Client: The target is a TetR/AcrR family transcriptional regulator from Pectobacteriaceae.

Target sequence: MPPRSNEKLLKELAAAISSHPRATLQELAELVSVSKATLYRNFGTREELVLAVITVAEDAVKDIIQDIEKYVADSSLEVGIVFNAIVREHFNNKEFLMLYCHNQSDAGKAYLNLYTQSLNDFFHKWQKNNFFRVDISCTELTELFISIVYGMIESVCQKRVAEVKVEEIIRLFFFHGSINNLKI

Starting minibinder: GPSERARRRARIKAALRDAEADLARAERQLRRIENGEGDEDDEEEREITLGWIAELRRHIRNLRRELRQ

Consultant: All structures and effects on binding here are a prediction model's presumably reasonable guesses, not measurements.

Client: What does D22F do in the binder's first helix?

Consultant: It is predicted to improve binding. D22 has no lasting contact with the target, whereas F22 lies against target E48, L51 and A52. Binder R25 also gains contacts with target Y40, N42 and F43, while binder E45 and I48 lose some of theirs. The likely benefit is that a nonpolar ring covers a largely hydrophobic patch that suits aspartate poorly. This becomes the best design so far.

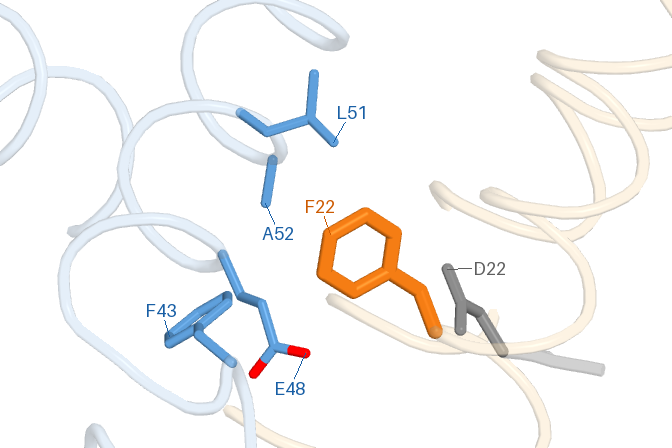
D22F beside target F43, E48, L51 and A52, with the old side chain gray, the new one orange and target residues blue. Only one of the repeated predictions is pictured each time, with dashes for its possible hydrogen bonds; a bond that most other predictions lack is treated as absent in the text.

Client: With F22 in place, what about R25Y, a turn along the same helix?

Consultant: That brings a large predicted loss. R25 hydrogen-bonds to the backbone of target Y40, runs along R41, N42, F43 and G44, and forms a salt bridge with E48. Y25 only grazes R41, and binder F22 loses its patch too. Arginine's flexible reach and positive tip seem to suit this site in a way a rigid, neutral ring cannot. R25 stays.

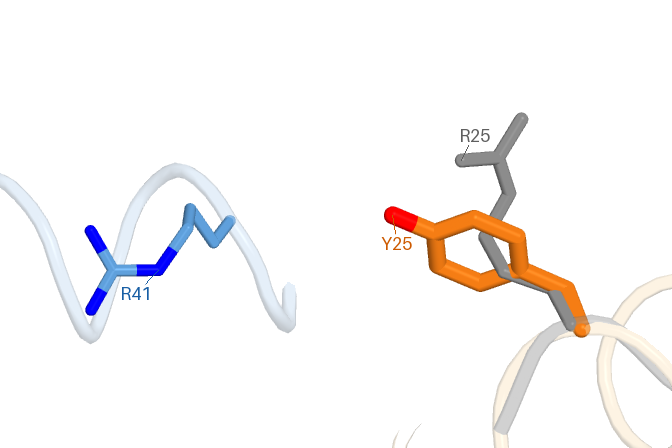
R25Y near target R41, with the old binder superimposed on the new pose.

Client: And E55Y, in the second helix?

Consultant: It is predicted to stabilize the complex. Binder E55 sits close to target D59, pairing like charges. Y55 instead hydrogen-bonds to D59 and rests against target V56. Trading repulsion for a hydrogen bond and nonpolar contact probably outweighs what is given up, including the salt bridges from binder R58 to target D59 and D63. The best design so far now carries F22 and Y55.

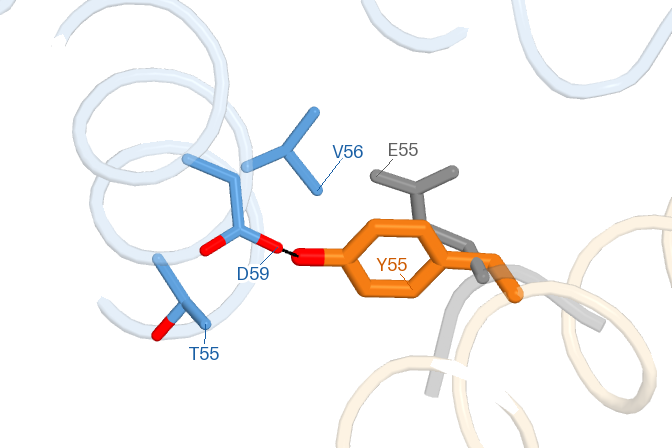
E55Y with target T55, V56 and D59.

Client: How does W52F, also in the second helix, compare with that design?

Consultant: It is predicted to impair binding. Binder W52 nestles among target L10, N42, F43, A52 and V56, and hydrogen-bonds to the N42 backbone. F52 retains only the contact with F43. Phenylalanine is smaller and lacks tryptophan's ring NH, so it presumably neither spans the site nor anchors to the backbone. W52 is kept.

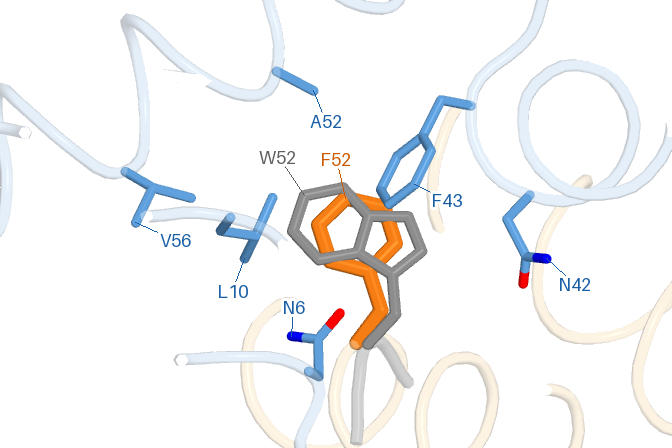
W52F among target N6, L10, N42, F43, A52 and V56.

Client: What happens with E43D, early in the second helix?

Consultant: Predicted binding is essentially unchanged. Binder E43 touches target P3, in a loop near the start of the chain, and D43 does likewise. The shorter side chain preserves both charge and contact, and the substitution is not carried forward.

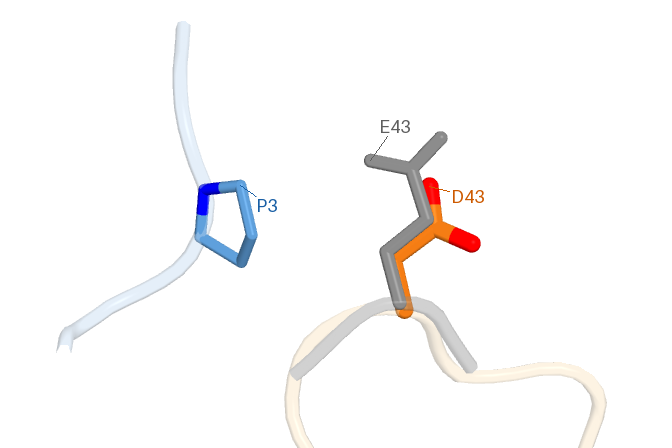
E43D next to target P3.

Client: What is the result of W52T in the binder?

Consultant: It is predicted to destabilize the complex greatly. T52 hydrogen-bonds to target N6 but makes none of tryptophan's contacts. Binder F22 also parts from target A52, and binder R25 from target Y40 and R41. A small polar residue apparently leaves the hydrophobic site unfilled and unsettles the first helix's contacts as well, so tryptophan remains.

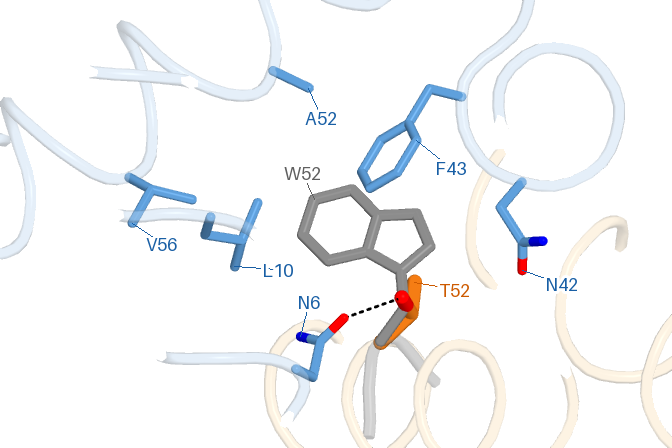
W52T with target N6, L10, N42, F43, A52 and V56.

Client: And W52A?

Consultant: The predicted loss is large. The model cannot place this binder on the target with confidence, so there are no new contacts to interpret. Alanine removes the whole ring system, and together with the phenylalanine and threonine designs, this suggests that the interface depends on tryptophan's bulk and perhaps its hydrogen bond. The best design so far stands.

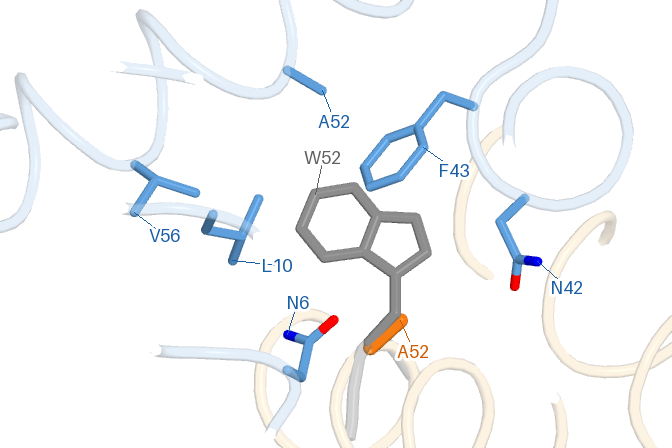
W52A shown with target N6, L10, N42, F43, A52 and V56.

Client: How does R11Y, early in the first helix, fare?

Consultant: It makes no real difference to predicted binding. Binder R11 just brushes target A110, while Y11 hydrogen-bonds to target E58 and leans on both E58 and A107. The contacts look richer, so they do not explain the flat result. R11 is retained.

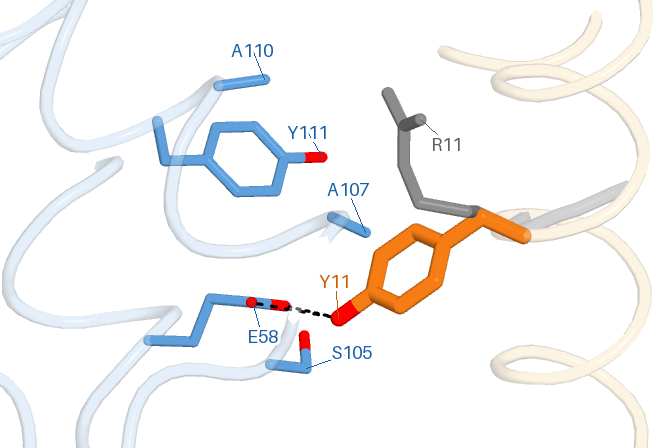
R11Y with target E58, S105, A107, A110 and Y111.

Client: What about H59R, a turn beyond binder Y55?

Consultant: The complex is predicted to be about as stable as before. Binder H59 touches target T55 and hydrogen-bonds to target D59. Arginine keeps the T55 contact and forms a salt bridge with D59, but also brings its positive charge near target K62. Attraction and repulsion may cancel, and histidine stays.

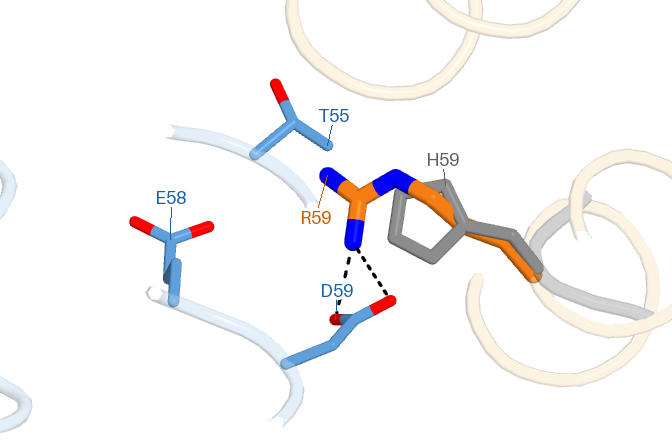
H59R facing target T55, E58 and D59.

Client: What does E66D do, near the end of the second helix?

Consultant: Neither a gain nor a loss is predicted. Binder E66 and its replacement both form a salt bridge with target K62. The long, flexible lysine can presumably reach either acid, so length matters little here. The design keeps E66.

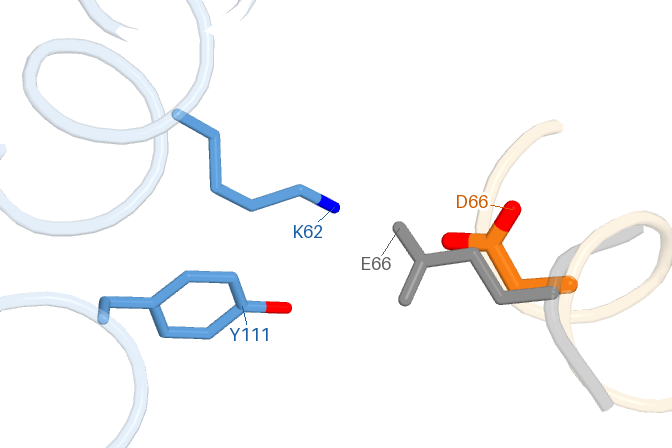
E66D with target K62 and Y111.

Client: And G51L, next to the binder's tryptophan?

Consultant: That gives a predicted loss. G51 makes only glancing contact with target N6. L51 presses against target S5 and N6, while binder E43 and E44 lose touch with target P3 and R4. The added bulk may displace the start of the target chain, and those polar neighbors offer leucine little in return. Glycine stays.

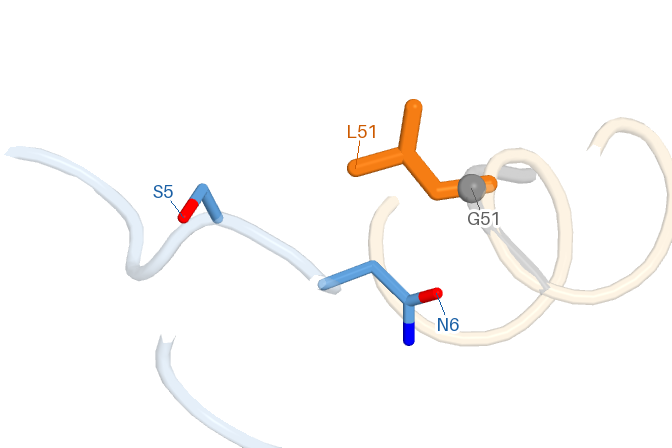
G51L beside target S5 and N6.

Client: How does Q29S, later in the first helix, turn out?

Consultant: Predicted binding holds about level. Binder Q29 lies against target R41, and so does S29, with binder E45 picking up a contact to target T38. Glutamine's extra length seems unnecessary, but serine offers no advantage and is not adopted.

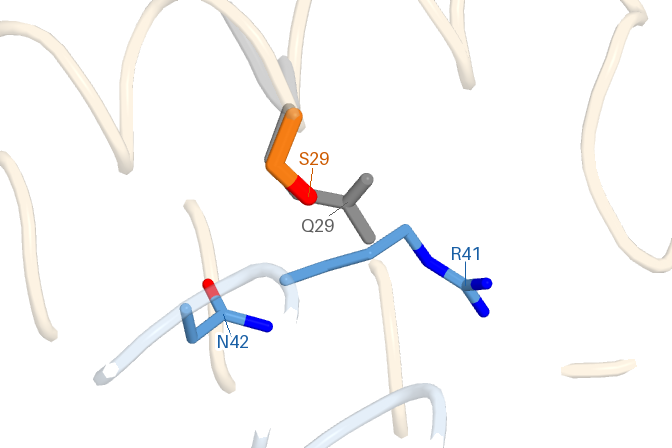
Q29S with target R41 and N42.

Client: What about E43K, which reverses a charge on the binder?

Consultant: No appreciable change in binding is predicted. K43 lacks glutamate's contact with target P3 and finds no steady partner, and binder E44 stops resting on target R4. Meanwhile, binder D42 gains a hydrogen bond to target T38, and binder I48 meets target V34. These shifts may offset each other, or the lost contacts may matter little. E43 remains.

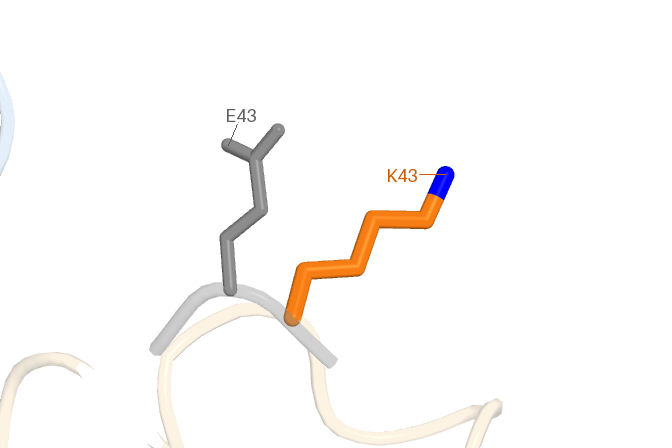
E43K, with the old binder superimposed on the new pose and no target residue near enough to draw.

Client: And E45Q, further into the second helix?

Consultant: It is predicted to be roughly neutral. Binder E45 forms a salt bridge with target R41, whereas uncharged Q45 merely skims target T38. That bridge apparently contributes little, perhaps because water competes well for both charges. The best design so far is unchanged.

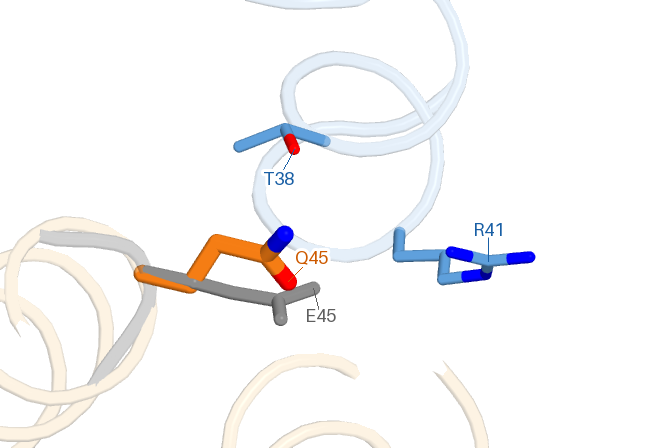
E45Q near target T38 and R41.

Client: What does G51Y do in the binder?

Consultant: The prediction is a less stable complex. Where glycine scarcely reaches target N6, tyrosine lies against N6, E7 and L10. As with leucine, binder E43 and E44 lose their contacts with target P3 and R4. E43K sheds those too without a penalty, so crowding by a bulky side chain is the likelier cause. G51 is kept.

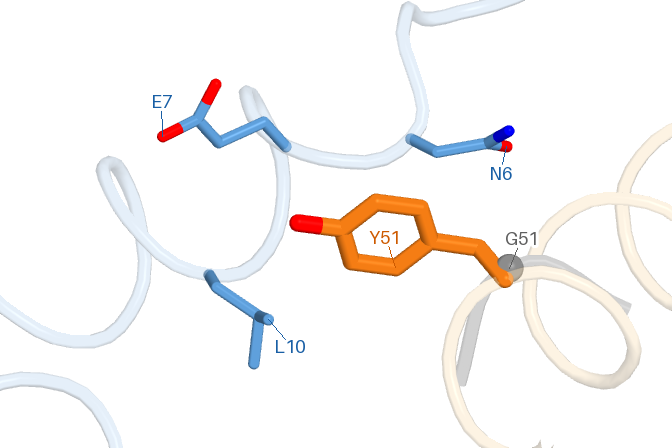
G51Y against target N6, E7 and L10.

Client: What happens with Y55D on the binder?

Consultant: This substitution is predicted to impair binding. The tyrosine's contact with target V56 and hydrogen bond to target D59 give way to a hydrogen bond from D55 to target N6. Binder R58 regains its salt bridge with target D63, but binder W52 loses target L10 and binder R25 loses target N42. Both acids tried here fare worse than tyrosine, suggesting that this partly nonpolar, partly acidic surface prefers a neutral ring. Y55 stays.

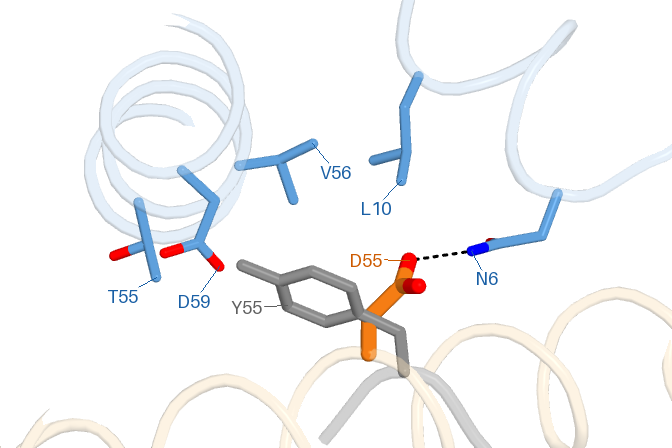
Y55D with target N6, L10, T55, V56 and D59.

Client: Which design is best overall?

Consultant: The one combining D22F and E55Y. It shows a large predicted gain over the start, and its interface is modelled with confidence.

Final sequence: GPSERARRRARIKAALRDAEAFLARAERQLRRIENGEGDEDDEEEREITLGWIAYLRRHIRNLRRELRQ

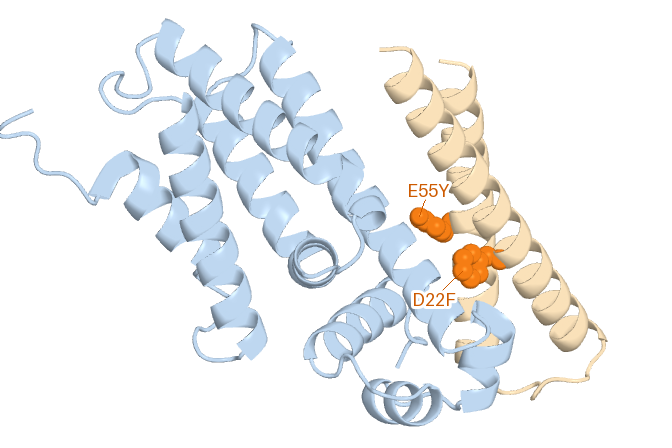
The whole final complex, with the target pale blue, the binder pale orange and side chains that differ from the start as orange spheres.

Client: So what does this target want from a binder?

Consultant: The predictions favor an interface carried by binder positions 22, 25, 52 and 55. At 52, they favor tryptophan, spanning the hydrophobic site around target L10, F43, A52 and V56 and hydrogen-bonding to the N42 backbone. At 25, they favor arginine, reaching the target's Y40 backbone and E48. Phenylalanine at 22 covers target L51 and A52, and tyrosine at 55 meets target V56 while hydrogen-bonding to D59.

They disfavor smaller residues at binder position 52, tyrosine at 25, acids at 22 or 55, and bulk at 51, where glycine leaves room for target N6. Binder positions 11, 29, 43, 45, 59 and 66 tolerate the substitutions tried, without a predicted gain. Extra contacts alone are a poor guide here: the predicted gains come from replacing poorly matched acids with rings that cover nonpolar surface on either side of the tryptophan's site.